Mutating an antibody Fv against a sigma factor 70 region 4 domain protein

The target was an RNA polymerase sigma factor 70 region 4 type 2 domain-containing protein from Sphingomonadaceae.

Target sequence: MTGIDEDPDRIRAAVAALPEPMRSVFRLHSADGLDYPTIGNRLGISVCEVERQLAAAIVEIGRTLSNAPDG

Starting Fv, with heavy (HC) and light (LC) chains each numbered sequentially: VH: QVQLQQSGPRLVRPSQTLSLTCAISGDSISNWYIFVSWIRQSPSRGLEWLGRTEYILTWRNYYAVSVKSRITVNPDTSRNQFTLQLNSVTPEDTALYYCARDTVTSIGSLYFAYWGQGTLVTVSS VL: QSALTQPASVSGSPGQSITISCTGTSSNIGSGDYVSWYQQHPDKAPKVLLYDVSKRPSGVSSRFSGSKSGNTASLTISGLQAEDQADYHCSSPGLSAPAVFGGGTKLTVL

Folding the sequences together gives this model.
Amino acid sequence: MTGIDEDPDRIRAAVAALPEPMRSVFRLHSADGLDYPTIGNRLGISVCEVERQLAAAIVEIGRTLSNAPDG
Amino acid sequence: QVQLQQSGPRLVRPSQTLSLTCAISGDSISNWYIFVSWIRQSPSRGLEWLGRTEYILTWRNYYAVSVKSRITVNPDTSRNQFTLQLNSVTPEDTALYYCARDTVTSIGSLYFAYWGQGTLVTVSS
Amino acid sequence: QSALTQPASVSGSPGQSITISCTGTSSNIGSGDYVSWYQQHPDKAPKVLLYDVSKRPSGVSSRFSGSKSGNTASLTISGLQAEDQADYHCSSPGLSAPAVFGGGTKLTVL
């Protein structure tokens, strides 16, 4: 059961606060389960840009969770 | 300190399924995501990435093309454990198998920050 | 054959500096600053030394440094010590996998 100790609602709030296209890329990847080429086709961006945006989203979400008060 | 402890059988017969488990312990307090990779090492191929289980709101798995048809990686019922299954093994699957915890860097790359101790698996009759 | 080319072996004396090269293509090493390096002592798991070409995780000695030019990355170990005797592996994202590795370099400290 252990391993992830963050409240899913806090993560979803952090995702909602992401700028586009990070937010769309993250949601298509992590919520909808789409592969990189499919995400790229939907958003009109390259696979490389999808990868960069997903990684940027991961970093920004982590920063937001570290800085936000628990509440 | 993050630690990865591996377990599983060391001898597997050809055509059977190789199954390994990786248990993660230590400081997990900052984890909002989990990336766990499986990597094997043999004299003929060196280090070879096999697949990754990741959690970012939902669980997903990615597999190396070379083993995609035969491999499954899954989280255990506890998110502290991860499994590797490799079906229909042959002697060419003999290798030292590692699990590793991946870290995403600020420029969007991944590196293998923590490694298990390794499990030598021999495939022979 | 490994996707990334490393020398099979290098050697040096205590106190010297040595450099291990890792050469790939524009599709892996040349695609960005994503190279990582791992040290592996006999019968031990690899341990990360560098990521993103030149960044050291906490706890890794500043004697380990990295650079990249074009499709070739380099690991430099300064002030060579006996405990540096190990295998060294480079890694980069590639076309067919998120990580491809070099064949490894055996460092001998004389």

All structures were computer models, and all effects on binding were predicted from them rather than measured.

1. The binder was modified by HC N31S, and its predicted affinity held steady. This CDR-H1 asparagine had only brushed the target's N-terminal loop, from G3 to E6. With serine there, a hydrogen bond formed to target D5, but it ran between the two main chains and brought no clear gain. The starting design remained the parent.

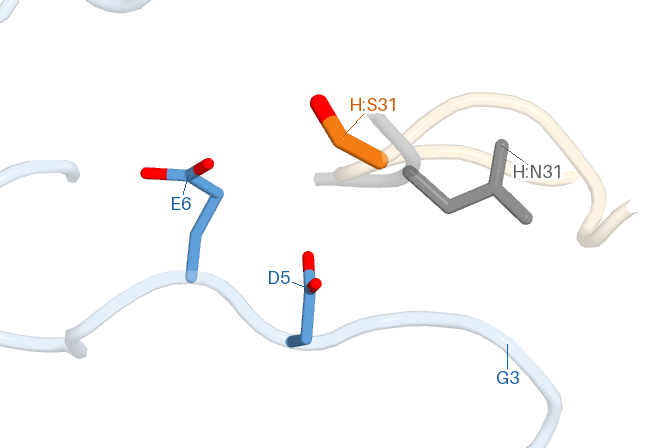
HC N31S beside target G3, D5 and E6, with the old side chain gray, the new one orange and the target's residues blue. Only one of the repeated predictions is pictured each time, with dashes for its possible hydrogen bonds; the description keeps to bonds found in a majority of the models.

2. When HC S28R was modelled, it came out level with the parent. The serine, also in CDR-H1, had made no lasting contact, whereas the arginine reached target G3 and D5. A positive charge seems a natural match for this acidic stretch, but no salt bridge appeared, and the mutation was not kept.

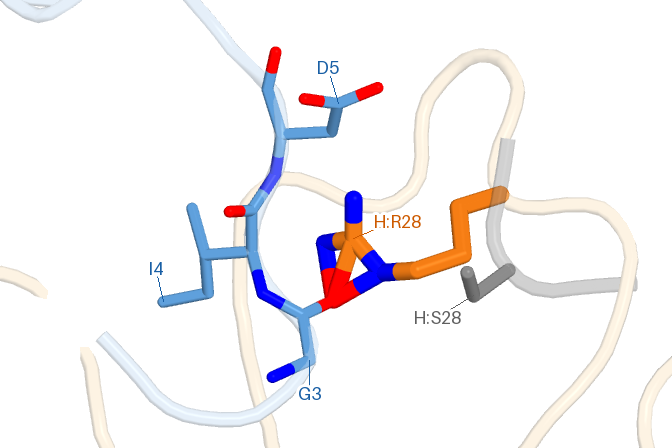
HC S28R with target G3, I4 and D5.

3. Predicted affinity after HC I29H and HC N31M stood level with that of the parent. Neither isoleucine nor histidine at HC 29 engaged the target, and the methionine only grazed target G3 and I4. Elsewhere, HC E54 gained a hydrogen bond to target Y36, without a net benefit. Neither mutation was carried forward.

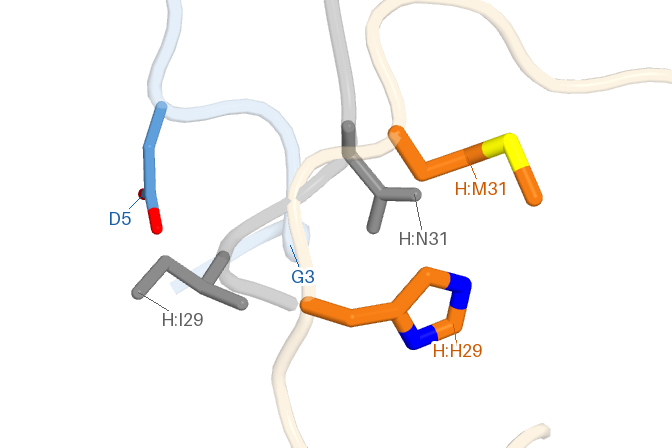
HC I29H and HC N31M with target G3 and D5.

4. Once HC Y55K and HC I107S were introduced, the binder was predicted to hold the target far more tightly. The local contacts did little to explain it. In CDR-H2, the tyrosine had rested on target I4 and the lysine found no partner, while in CDR-H3 the serine merely skimmed target R52, where the isoleucine had made no regular contact. The Fv as a whole, however, settled differently. It gave up the contact of HC I34 with target I4 and the hydrogen bond from HC Y62 to target H29. In exchange, HC I56 met target H29, and LC L95 came against target Y36 and E51. Loosening the hold on the N-terminal loop may have let the light chain engage the helices, though neither mutation could be credited alone. This double mutant became the parent.

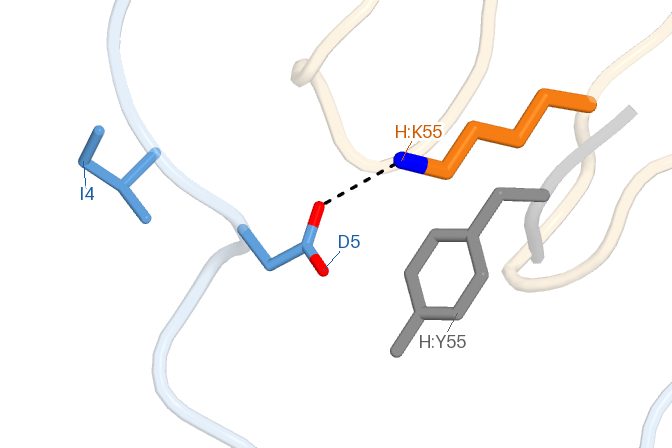
HC Y55K with target I4 and D5.

5. Introduced into this binder, LC S96R was a neutral change for predicted binding. The CDR-L3 serine already lay against target Y36 and E51, with a backbone hydrogen bond to the glutamate. Arginine preserved these, reached target V47 and formed a salt bridge with target E51. The cost of desolvating and ordering a long side chain may have cancelled the gain, and the parent kept its serine.

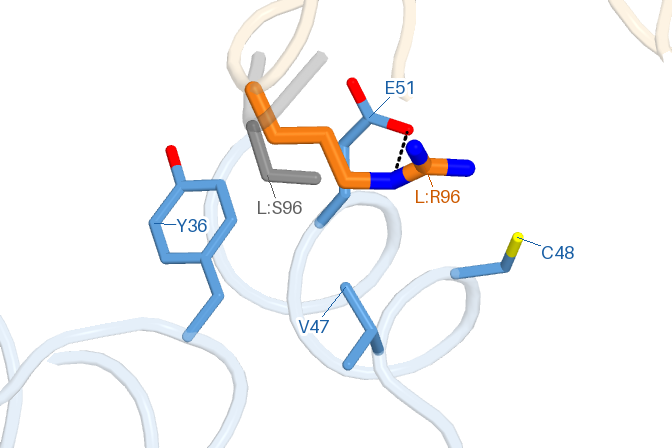
LC S96R with target Y36, V47, C48 and E51.

6. The parent was altered by LC G32W, and its computed affinity fell. The CDR-L1 glycine had been clear of the target, and the tryptophan leaned on target C48. The binding geometry changed, giving HC E54 a hydrogen bond to target H29 but pulling LC L95 off target Y36, E51 and A55. The bulky ring probably acted as a wedge, gaining a peripheral contact at the expense of more valuable ones. It was dropped.

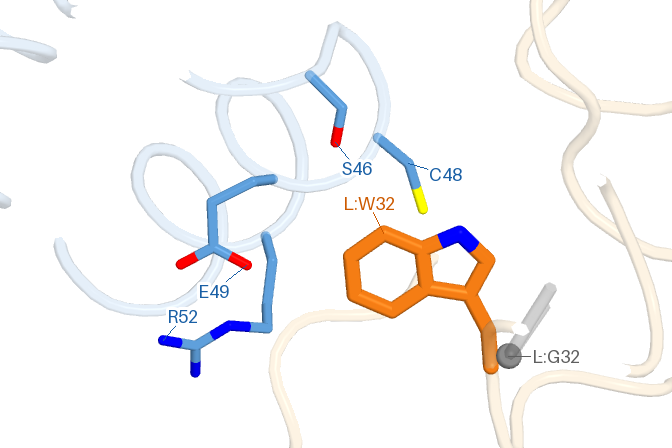
LC G32W with target S46, C48, E49 and R52.

7. When LC L95V was evaluated, it came out behind the parent in predicted binding. The leucine had fitted against target Y36, E51, L54 and A55 and made a backbone hydrogen bond to that E51. Valine managed only a glancing contact with target V47. As the Fv moved, LC S96 lost its contact with target Y36 and its backbone hydrogen bond to target E51, and HC R60 lost a hydrogen bond to target H29. Valine is hydrophobic too, but shorter and β-branched, so reach and shape seemed to matter here. The leucine stayed.

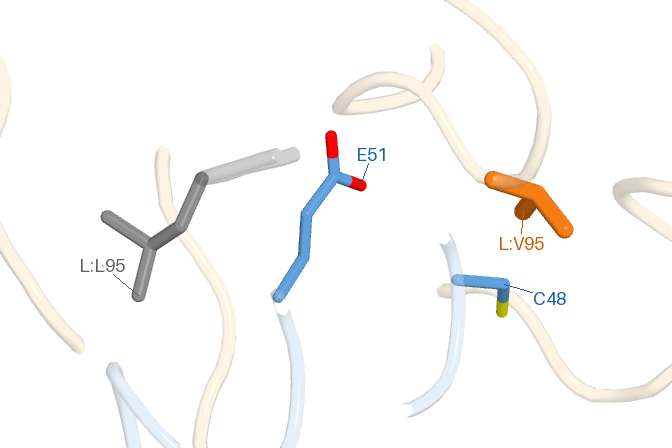
LC L95V with target C48 and E51, the old binder superimposed on the new pose.

8. Modelled affinity after LC G94R stood above that of the parent. The glycine had scarcely reached target E51, whereas the arginine lay along it and formed a salt bridge, although HC I56 lost its contact with target H29. An arginine at LC 96 had paired with the same glutamate to no advantage. The difference may be that this one filled a nearly unused position and left the serine in place. The mutant became the parent.

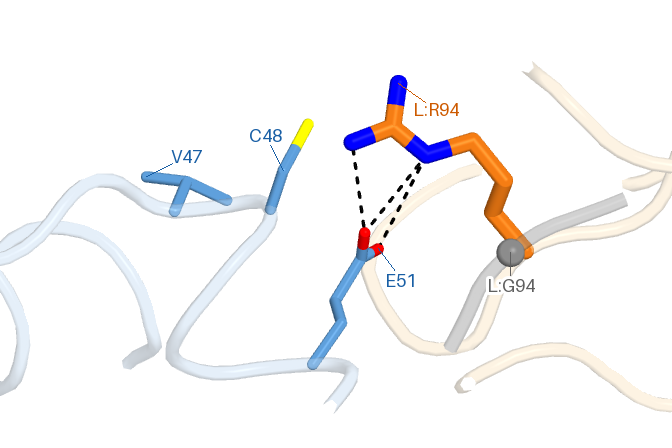
LC G94R with target V47, C48 and E51.

9. With HC R60L and HC G108L in place, the binder was expected to hold the target far more loosely. The CDR-H2 arginine had hydrogen bonded to target H29, including its backbone, and touched target G33. Leucine, whose side chain cannot hydrogen bond, kept only nonpolar contact with the histidine. In CDR-H3, the glycine had sat lightly by target E51, R52 and A55, and its replacement pressed on target A55 and A56. New hydrogen bonds from HC E54 to target H29 and from HC I56 to target S30 did not compensate, nor did contact between HC I56 and target L54. Lost polar anchoring, crowding against the helix, or both could have been responsible, and both mutations were discarded.

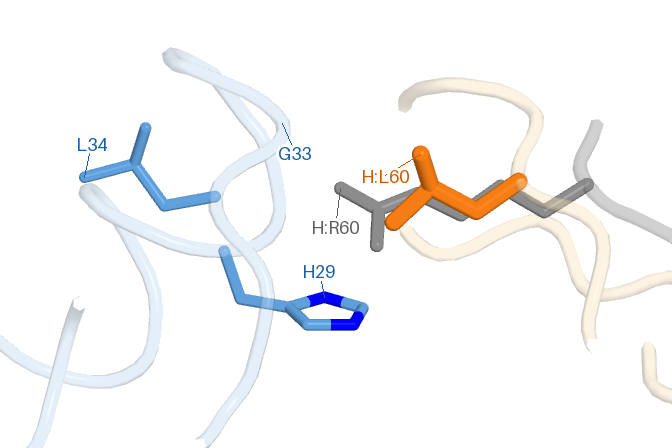
HC R60L with target H29, G33 and L34.

10. Made in the parent, HC D27S was predicted to be neutral for binding. Neither residue at this CDR-H1 position had a persistent target contact, so removing the charge presumably disturbed little. The parent was unchanged.

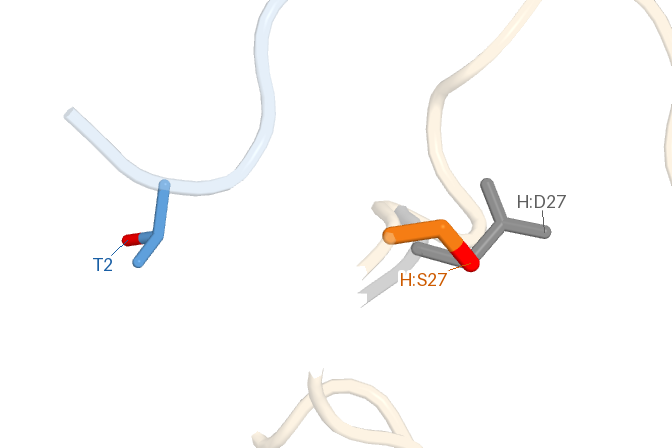
HC D27S with target T2.

11. CDR-H2 was modified through HC E54Y and HC I56L, and predicted affinity stayed about the same. The glutamate had just reached target H29, while the tyrosine lay on target I58. The leucine covered target F26 and I58, as the isoleucine had. The Fv repositioned, bringing HC W32 onto target G62 and HC Y33 and F35 onto target V59. Meanwhile HC Y33 left target I58, HC L57 left target F26, and HC R60 lost its bond to the backbone of target H29. Gains and losses apparently balanced, and the pair was not kept.

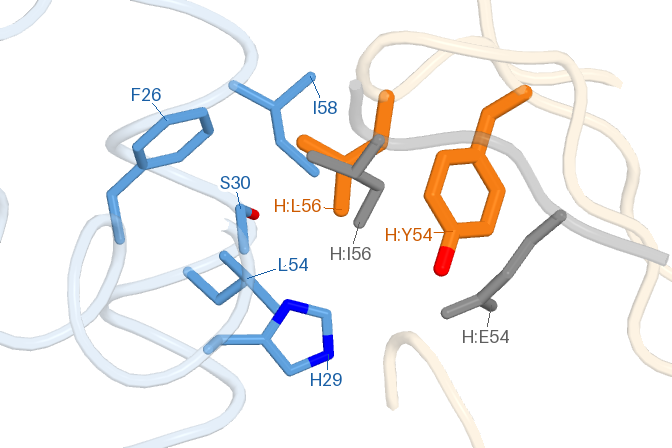
HC E54Y and HC I56L with target F26, H29, S30, L54 and I58.

12. When HC I29G was modelled, it came out ahead of the parent. Neither residue made a sustained contact with the target, so the effect was probably indirect. Nearby HC W32 gained a hydrogen bond to the backbone of target I58, and HC L57 gained contact with target A31. Glycine permits backbone conformations that isoleucine does not, and it may have let CDR-H1 seat the tryptophan better. Histidine here, tried earlier alongside HC N31M, would have offered no such freedom. This mutant became the parent.

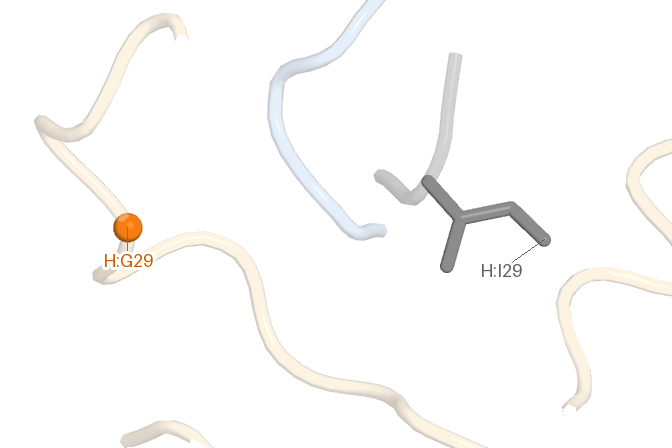
HC I29G, with the old binder superimposed on the new pose and no target residue near enough to draw.

13. Computed affinity after HC S106V stood even with that of the parent. Serine and valine at this CDR-H3 position both rested against target V59, and elsewhere HC R79 picked up target I4. A more hydrophobic partner for the target's valine apparently added little, so the serine was retained.

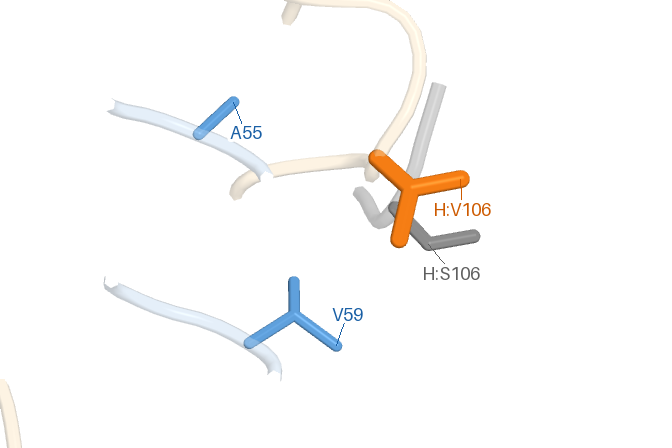
HC S106V with target A55 and V59.

14. Once HC D27F was made, the binder was predicted to bind as before. The aspartate had stood clear of the target, and the phenylalanine only flicked past target T2, probably burying too little surface to matter. It was not taken forward.

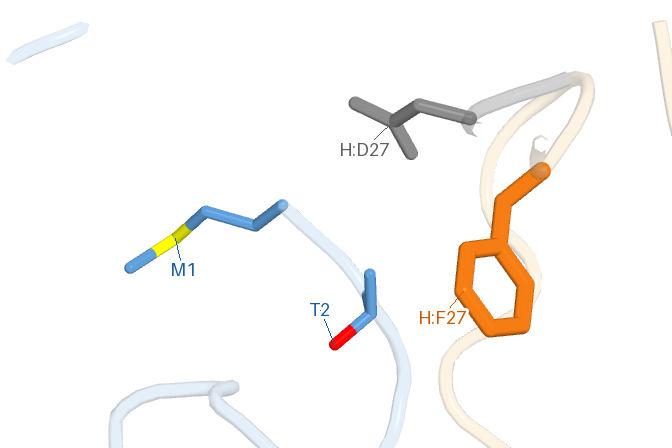
HC D27F with target M1 and T2.

15. Introduced into CDR-H3, HC T105S was a neutral change for modelled binding. The threonine had lightly touched target A55 and V59, and the serine kept only the latter. Neighbouring HC V104 also came away from target A55, which suggested that this contact was dispensable. The parent stayed as it was.

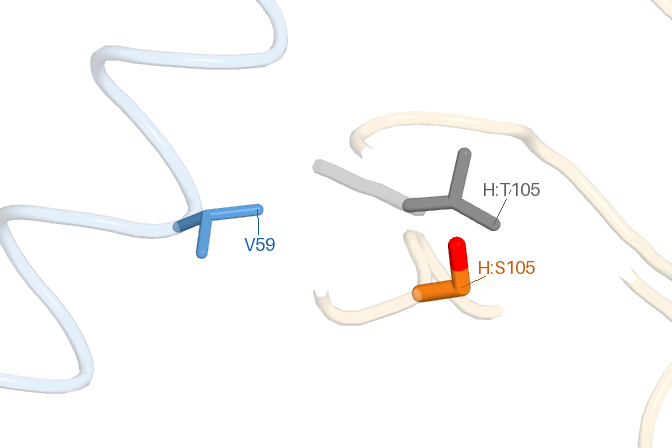
HC T105S with target V59.

16. The binder was changed by HC I34V and HC S106R, and its expected affinity held steady. In CDR-H1, the valine lay against target I4, where the isoleucine had met target T2. The arginine maintained the serine's contact with target V59 and added a salt bridge to target E60. Ion pairs at an interface rim compete with water and often yield little, which may have applied here, although the two mutations could also have offset each other. Neither was kept.

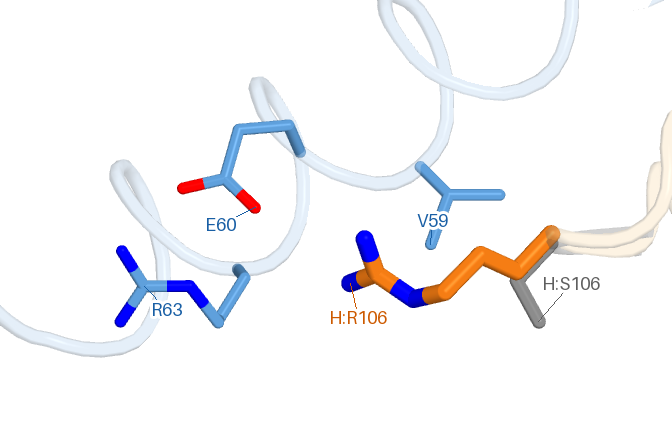
HC S106R with target V59, E60 and R63.

17. When HC N31S was tried again, now in the current parent, it came out level in predicted affinity. The asparagine made only a faint contact with target G3, and the serine made nothing lasting, not even the earlier main-chain bond to target D5. The parent was retained.

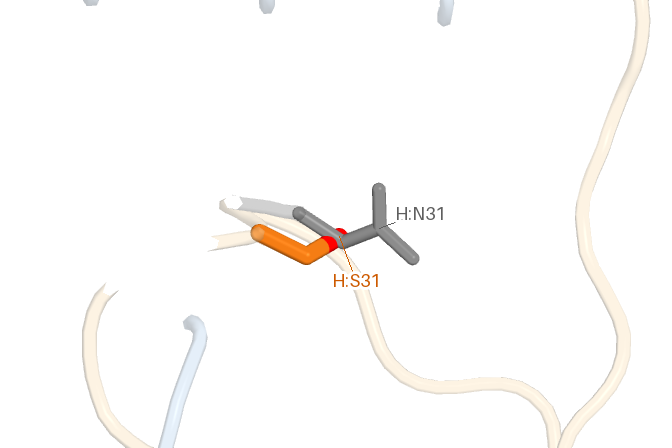
HC N31S, with no target residue near enough to draw.

The best design overall was mutant 12, which carried HC I29G, HC Y55K, HC I107S and LC G94R. It was predicted to bind far better than the starting Fv, and its interface was modelled with confidence.

Final sequence: VH: QVQLQQSGPRLVRPSQTLSLTCAISGDSGSNWYIFVSWIRQSPSRGLEWLGRTEKILTWRNYYAVSVKSRITVNPDTSRNQFTLQLNSVTPEDTALYYCARDTVTSSGSLYFAYWGQGTLVTVSS VL: QSALTQPASVSGSPGQSITISCTGTSSNIGSGDYVSWYQQHPDKAPKVLLYDVSKRPSGVSSRFSGSKSGNTASLTISGLQAEDQADYHCSSPRLSAPAVFGGGTKLTVL

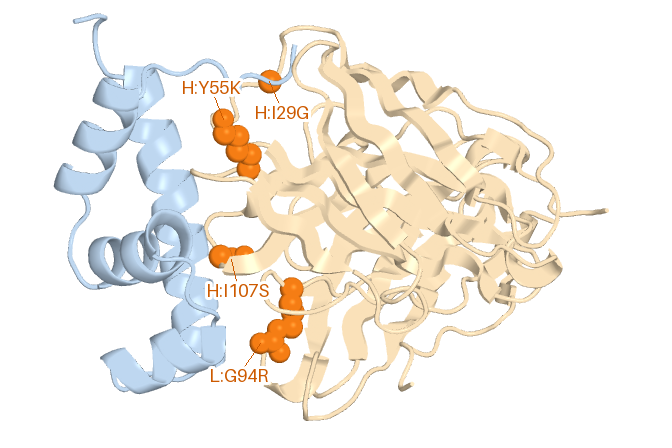
The whole final complex, with the target pale blue, the binder pale orange and the side chains that differ from the start as orange spheres.

The predictions favored a binder that gripped the target's helices with both chains. The heavy chain covered the hydrophobic surface around target F26 and I58 with aromatic and aliphatic side chains, namely HC W32, Y33, I56, L57 and V104. The tryptophan also reached target I61, G62 and L65, and HC R60 supplied hydrogen bonds at target H29. On the light chain, the favored arrangement around target Y36 and E51 was an arginine at LC 94 for the salt bridge, a leucine at LC 95 for reach, and a serine at LC 96, where arginine did no better. Glycine at HC 29 and the pairing of HC K55 with HC S107 were also preferred, apparently for how they let other residues sit.

The models argued against tryptophan's bulk at LC 32, shortening LC L95 to valine, and replacing HC R60 and G108 together with leucines. They gave no reward for added contacts with the target's N-terminal loop, or for valine at HC 106. A new contact or salt bridge was not enough in itself, and predicted binding was best when CDR-L3 stayed seated on target Y36 and E51 while the heavy chain held the hydrophobic patch and target H29.